# Reading a minibinder interface on a DUF6930 protein

The target is a DUF6930 domain-containing protein from the Parcubacteria group, possibly just one domain of it: MTLLKQDNVCPLSVEVDIAPAFGFGLITDKKGQRPGVPYLLLAAENQTGFVVGQHLAYYEEMYHHLSDIMERILLESPMHLPHQFLIKQEITRRNLQPLARSLNIKIKKTSRLTAIAEARRALSRFTSRTVS

The starting minibinder has 87 residues: SLKEDYEFFREVQGFSEEQALNATLWLLAYYKGLEKIYKTIGQILDKYFFEDEVISLEKLREEIKKKLPGKEKEIDELVERFKKIMS

Backbone model:
């Protein structure tokens, strides 16, 4: 509700990427089904590198509910609505399209996601220290 | 099947051939219950994926061995079995 009433305050870009979370190991959450590869969604503000949110899920749950997951992340974030999402993969663009259209957020496809890369490096350094 | 897992990484996730092979090896280690090995593969792959870098299968094999001294034979058997499955 509140997100739908916000005017554009400043031009924010949020980078969104989904990739296998190899170091987290496999997550089994459904009885009687084959274990799936866990995927980590990261959303990060392009200029500052601030992590807006994250989500861990199996592939089908992640992509089938991507717009809902991303909406929750935006609602829980203190940031203003972004004017655009930056994404790398077509499947991400397709599954974000419903939310983007609903909120008048543009989607721009790019070959590199700088804030995501920084966030992943920080995560890797943290997990290395705690595992040792 | 592992070939279907490989094609998923290639076609849906857009991984390079080497990235998809390495991700599929990780799944094989999981499917075979090789707990220590699959966790180690995951840590190595996270490092390379987080840096937007690619590692070859053979270099990955060597990095796994460095992290798991004493498991070299088991690691070699896994990788050779993987190559056979994927050929």
């Amino acid at each position: 509700m509140t997100l739908l009433k916000q005017d554009n305050v400043c031009p924010l870009s949020v980078e969104v990427d989904i990739a296998p979370a190899f170091g987290f190991g496999l997550i089994t959450d459904k009885k009687g089904q084959r274990p799936g590869v866990p995927y980590l969604l990261l959303a990060a503000e392009n200029q500052t590198g601030f992590v807006v949110g994250q989500h861990l899920a199996y592939y089908e749950e992640m992509y089938h509910h991507l717009s809902d997951i991303m909406e929750r992340i935006l609602l829980e974030s203190p940031m203003h609505l972004p004017h655009q999402f930056l994404i790398k993969q077509e499947i991400t663009r397709r599954n974000l399209q419903p939310l983007a259209r609903s909120l008048n957020i543009k989607i721009k496809k790019t070959s590199r996601l700088t804030a995501i890369a920084e966030a992943r490096r920080a995560l890797s350094r943290f997990t290395s220290r705690t595992v040792s | 099947s592992l070939k279907e897992d490989y094609e998923f990484f290639r076609e849906v996730q857009g991984f390079s051939e080497e990235q998809a092979l390495n991700a599929t090896l990780w799944l094989l280690a999981y499917y075979k219950g090789l707990e220590k090995i699959y966790k180690t593969i995951g840590q190595i792959l996270d490092k390379y994926f987080f840096e937007d870098e690619v590692i070859s299968l053979e270099k990955l094999r060597e990095e796994i061995k460095k992290k798991l001294p004493g498991k070299e034979k088991e690691i070699d058997e896994l990788v050779e079995r993987f190559k056979k499955i994927m050929s």

The site spans the target's stretch from A19 to L26, another from R34 to Y39, and nearby helical residues such as Y59, E60 and R120. All three of the binder's interface helices start out against it, with helices 2 and 3 gathered around target F22. Every structure and binding effect here is computed, not measured. Each trial is compared with the reference, meaning the best design so far.

## Around target F22 and R120

Trial 1 is L45V, shortening a helix 3 leucine that rests on target F22. Predicted affinity is lower. Valine still reaches F22, and binder F9 and Y31 pick up target V37 and P35, so the contacts don't explain the drop. Valine's smaller size and weaker taste for helices may contribute.

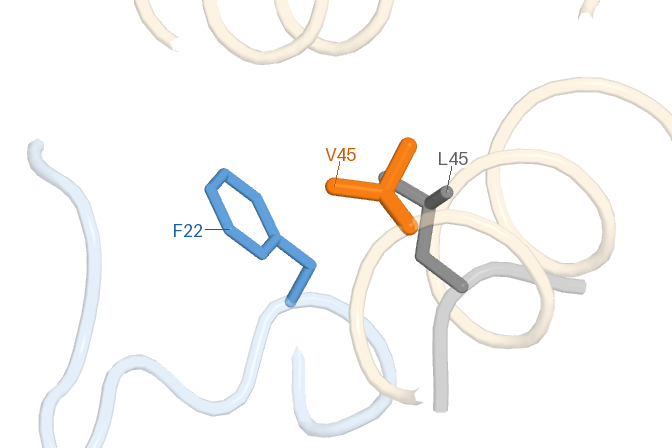
L45V beside target F22, with the old side chain in gray, the new one in orange and target residues in blue. These views use one predicted model apiece and draw its polar contacts as dashes; the text follows the consensus of the predictions, so the two can differ.

Trial 2 combines F15V+F50L. The binder's loop residue F15 lies against target P20 and F22, while its F50 leans on target R120. The pair is predicted to diminish binding sharply, and no reliable bound arrangement emerges. Losing both rings may leave too little nonpolar cover, though their effects can't be separated here.

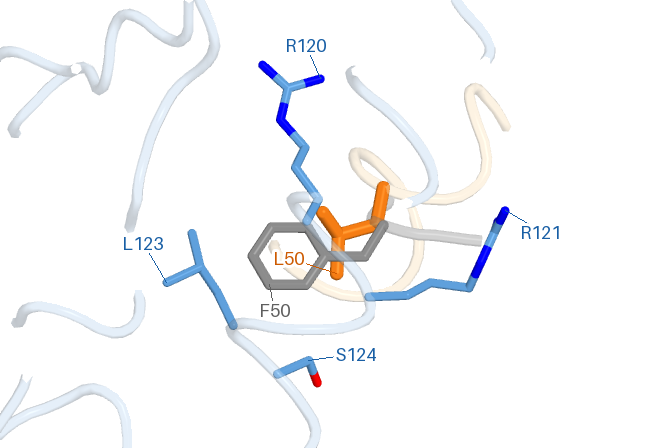
F50L with target R120, R121, L123 and S124.

In trial 3, G42M adds a side chain where helix 3 only grazes target F22 and G23. The swap is expected to hurt. Methionine does settle against both residues, but added contact need not be favorable: glycine probably lets the helix approach the target backbone more closely.

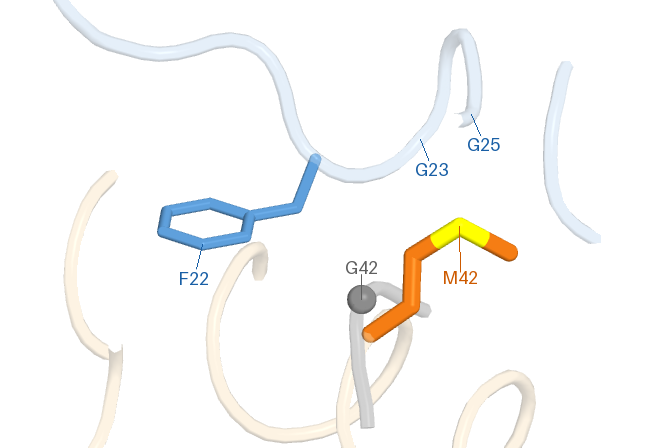
G42M near target F22, G23 and G25.

Trial 4, E51K, reverses the charge of a binder residue that brushes target R121. Predicted affinity is about the same. The lysine finds no lasting partner, while binder D52 forms a salt bridge with target K88. Position 51 seems too peripheral to matter much.

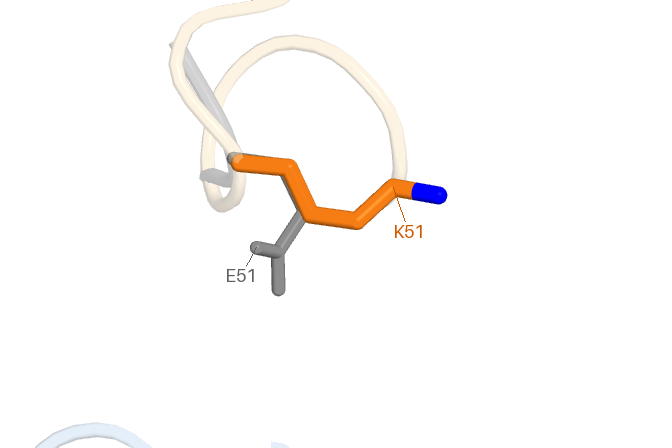
E51K with the old binder laid onto the new pose and no target residue near enough to draw.

## Helix 1 and the helix 3 face

Trial 5 is F8Y, adding a hydroxyl to a helix 1 ring that has no regular contact with the target. This is predicted to boost binding. Y8 itself only just reaches target E60, but binder Q13 now hydrogen-bonds to target Y39 and touches Y59, and binder Y38 bonds to the backbone of target L26. The benefit may come from better seating overall. F8Y joins the reference.

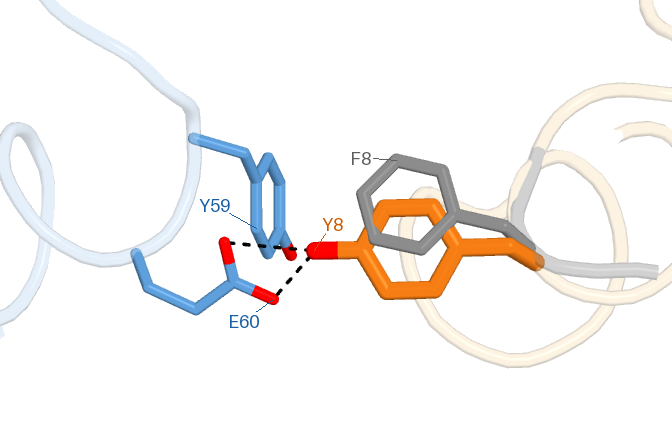
F8Y near target Y59 and E60, with the old binder laid onto the new pose.

Trial 6, F9Q+F49K, replaces two binder rings with polar side chains. F9 sits on target V37, and F49 on target P20 and F22. Affinity is expected to stay roughly level. Q9 hardly reaches V37, K49 lets go, and the Q13 hydrogen bond disappears. New packing may compensate, including binder W26 on target P38 and binder F50 on target P20.

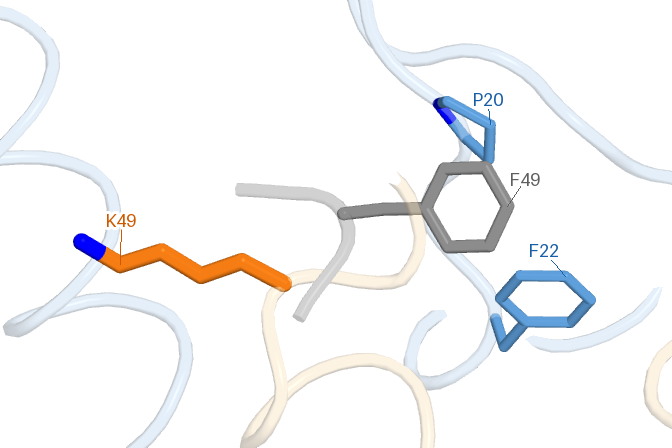
F49K with target P20 and F22.

Trial 7 makes L45F+D46R. Both binder residues touch target F22, and D46 also contacts A21 and hydrogen-bonds to the backbone of F22 and G23. Predicted affinity is far lower, with no trustworthy pose. Arginine cannot accept hydrogen bonds from backbone amides as a carboxylate can, and phenylalanine may crowd F22. Either swap could be responsible.

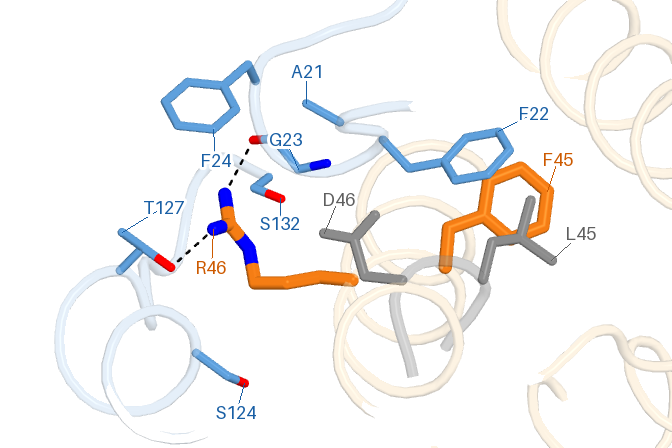
D46R and L45F around target A21, F22, G23 and F24.

## Target Y39, Y59 and their surroundings

Trial 8 pairs Q13I+Y38D. Binder Q13 hydrogen-bonds to target Y39 and lies against Y39 and Y59, while binder Y38 bonds to the backbone of target L26. Together the swaps are expected to reduce affinity. I13 keeps only Y59, D38 falls out of contact, and binder V12 loses Y59. The missing hydrogen bonds are a plausible cause, with neither swap singled out.

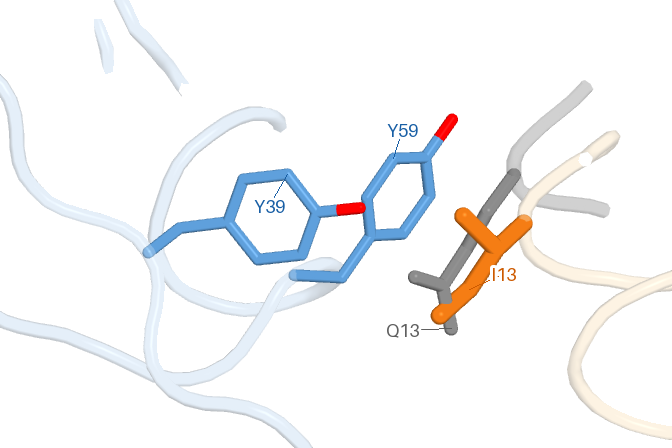
Q13I with target Y39 and Y59.

Trial 9 changes that glutamine alone with Q13F, putting a ring where the amide meets target Y39 and Y59. It is predicted to diminish binding greatly. F13 packs against both tyrosines and target V37, yet cannot make the hydrogen bond. This spot appears to favor a slender polar partner over hydrophobic bulk.

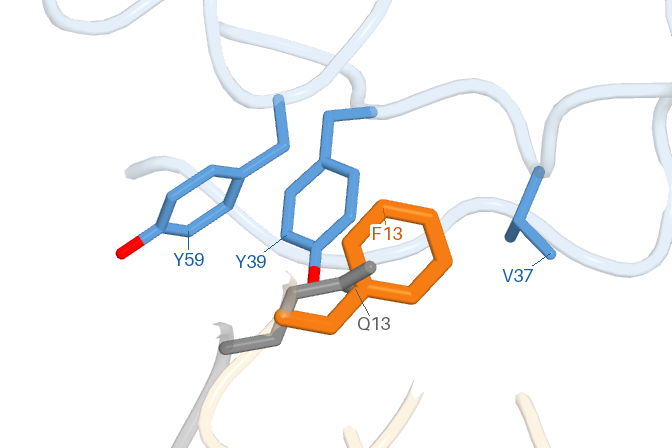
Q13F among target V37, Y39 and Y59.

Trial 10 is F9Y+F50L, where binder F9 rests on target V37 and binder F50 on target A19 and R120. Predicted affinity hardly moves. Y9 keeps V37, and L50 lies along target R120 and R121. Binder E4 gains a salt bridge with target R34, while binder Y38 loses its backbone bond. Tolerance of F50L here casts suspicion on F15V in trial 2, although the backgrounds differ.

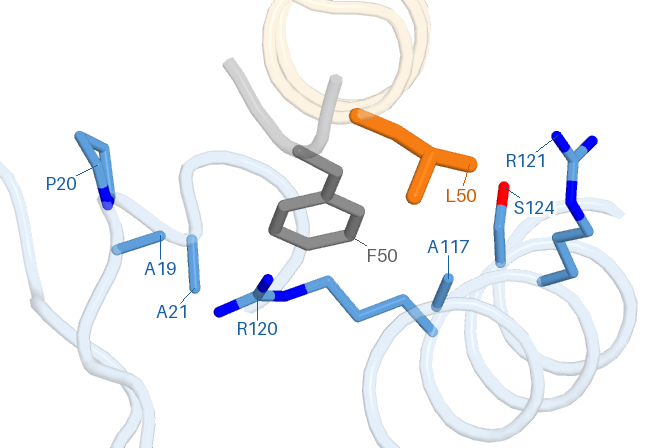
F50L near target A19, R120 and R121.

In trial 11, Q13E turns the binder amide that bonds to target Y39 and touches Y59 into a carboxylate. The swap is expected to enhance affinity. E13 keeps the same contacts, while binder Y31 gains target P35 and binder L27 loses target L26. Glutamate has nearly glutamine's shape and probably accepts a stronger hydrogen bond from the tyrosine hydroxyl. The reference now carries F8Y+Q13E.

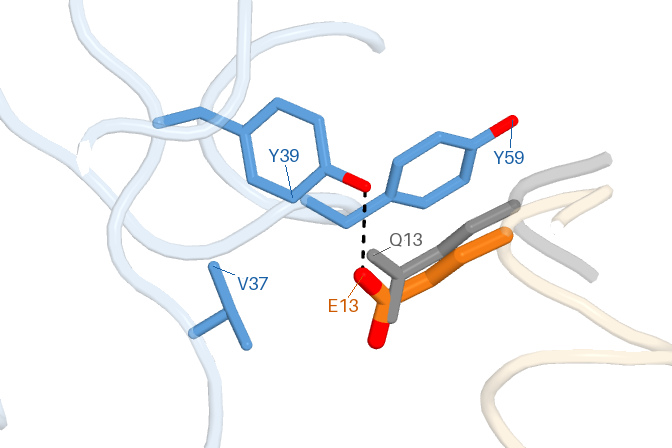
Q13E with target V37, Y39 and Y59.

## The edge at target R34

Trial 12, L2K, alters a residue near the binder's N-terminus that skims target R34. It is expected to neither help nor hurt. K2 makes no persistent contact, and binder Y38 loses its bond to target L26 without evident cost. Position 2 probably contributes little.

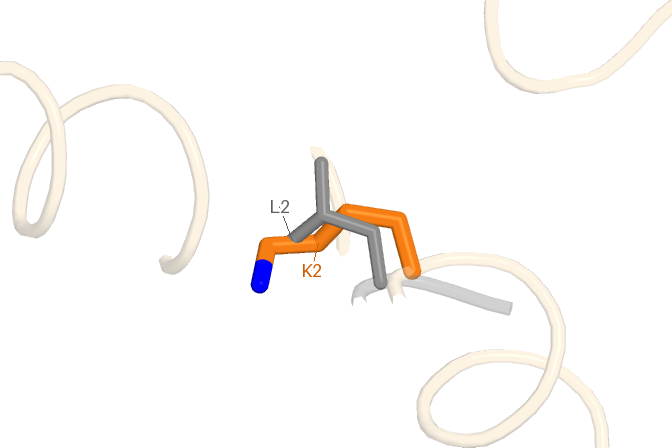
L2K, with no target residue close enough to show.

Trial 13 is D5H, at a binder aspartate that forms a salt bridge with target R34. Predicted affinity is essentially unchanged. The histidine merely brushes target P35, and the backbone bond from binder S1 to R34 goes too. Polar pairs at an edge often add little, perhaps because water serves them almost as well.

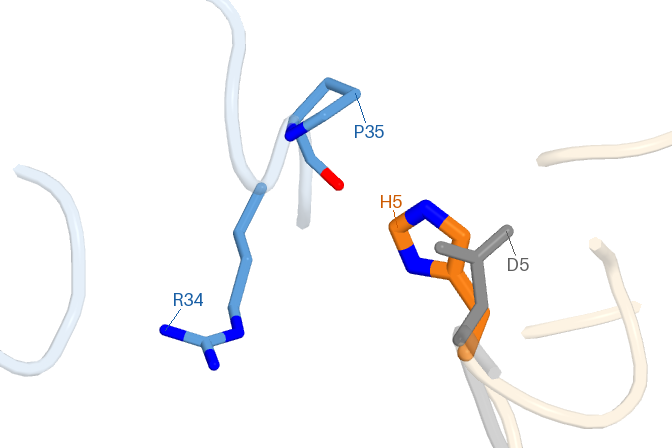
D5H near target R34 and P35.

## Back along target A19 to L26

Trial 14, F50N, puts a small amide in place of the binder ring resting on target R120. No real change in affinity is predicted. N50 still lies against R120, which suggests that this contact does not need an aromatic side chain.

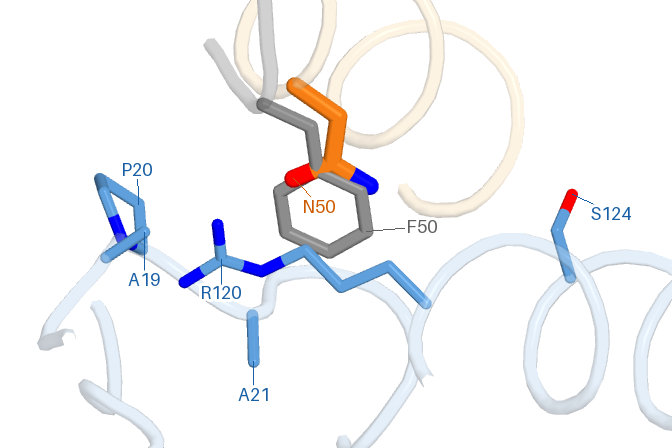
F50N with target A19, P20, A21, R120 and S124.

Trial 15 combines E13A+F50E, changing the binder's hydrogen-bond partner for target Y39 and its ring on target R120. The pair is expected to hurt badly. E50 gains a salt bridge with R120 and a backbone hydrogen bond to target K88, but A13 scarcely reaches Y39 or Y59, and binder V12 loses its backbone bond to Y59. Given the tolerance seen at position 50, E13A is the likelier cause, though it isn't tested alone.

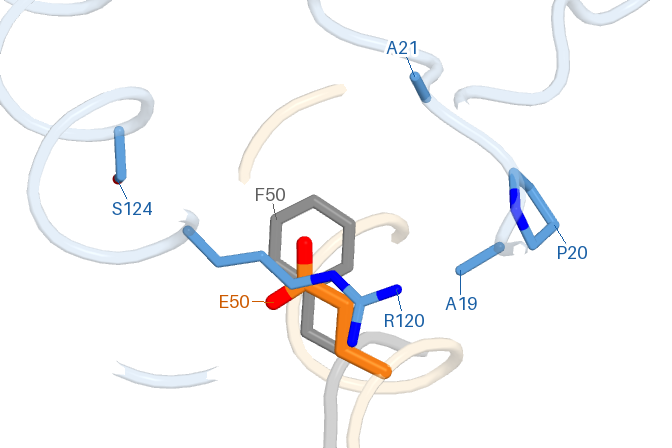
F50E with target A19, P20, A21, R120 and S124.

Trial 16 is F49L, trimming a binder ring that covers target P20 and F22. Predicted affinity holds about steady. Leucine keeps P20 and gives up F22. As in trial 6, this ring looks dispensable, perhaps because other binder residues already surround F22.

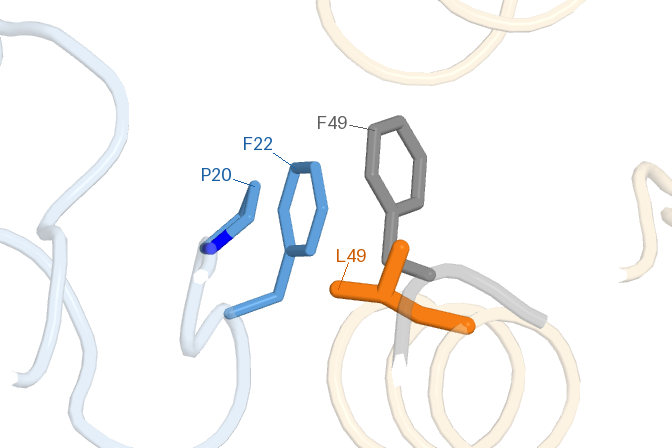
F49L beside target P20 and F22.

Trial 17 makes W26Y+D46E. Binder W26 spreads over target F22, G25, L26, V37 and P38, while binder D46 touches target A21 and F22 and bonds to the backbone of F22 and G23. Predicted affinity is higher, and both swaps enter the reference. Y26 keeps just F22 and L26. E46 packs along A21, F22 and G23, retaining the G23 bond. Binder F15, L27 and Y30 gain contact with target F22, L26 and P35, respectively. A smaller ring and a longer acid may let neighbors settle closer, but the credit can't be divided.

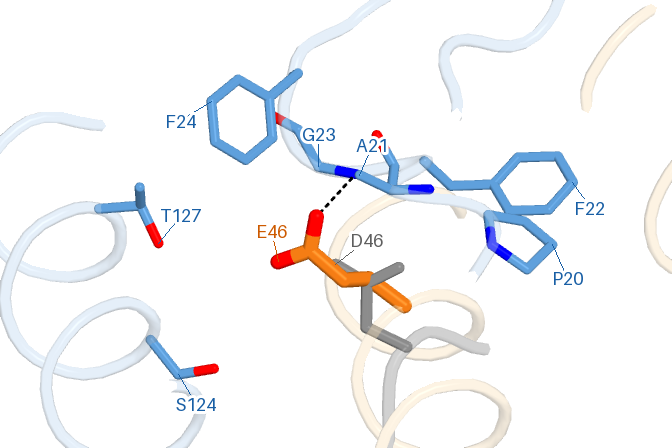
D46E with target P20, A21, F22, G23 and F24.

## The whole interface

The best design overall carries F8Y+Q13E+W26Y+D46E. Its predicted affinity is far higher than the starting design's, and its interface is modelled with confidence.

Its sequence is: SLKEDYEYFREVEGFSEEQALNATLYLLAYYKGLEKIYKTIGQILEKYFFEDEVISLEKLREEIKKKLPGKEKEIDELVERFKKIMS

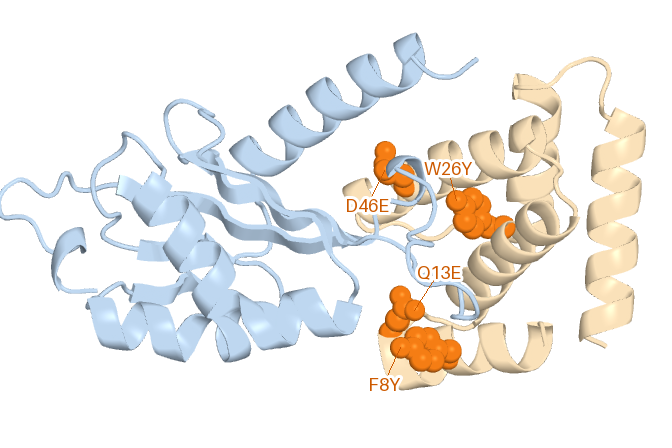
The final complex, with the target in pale blue, the binder in pale orange and side chains that differ from the start as orange spheres.

The predictions favor a nonpolar cradle for target F22, built from binder F15, A23, Y26, L45 and F49, with binder L27, Y30 and Y31 covering target L26 and P35. Leucine is preferred to valine at 45, and F15 is best kept, although that evidence comes from a paired swap. Beside the cradle, they favor glycine at 42, whose backbone bonds to target G23 in the final model, and an acid at 46 to meet the same stretch of backbone.

On helix 1, they favor glutamate at 13 for target Y39 and tyrosine at 8, which ends up hydrogen-bonded to target E60 and resting on R34. Binder positions 2, 5, 9, 49, 50 and 51 look more forgiving.

The computed results argue against a hydrophobic or very short side chain at 13, bulk at 42, and phenylalanine at 45 together with arginine at 46. Extra packing or a new salt bridge at the rim is not expected to make up for disturbing the fit around target F22, G23 and Y39.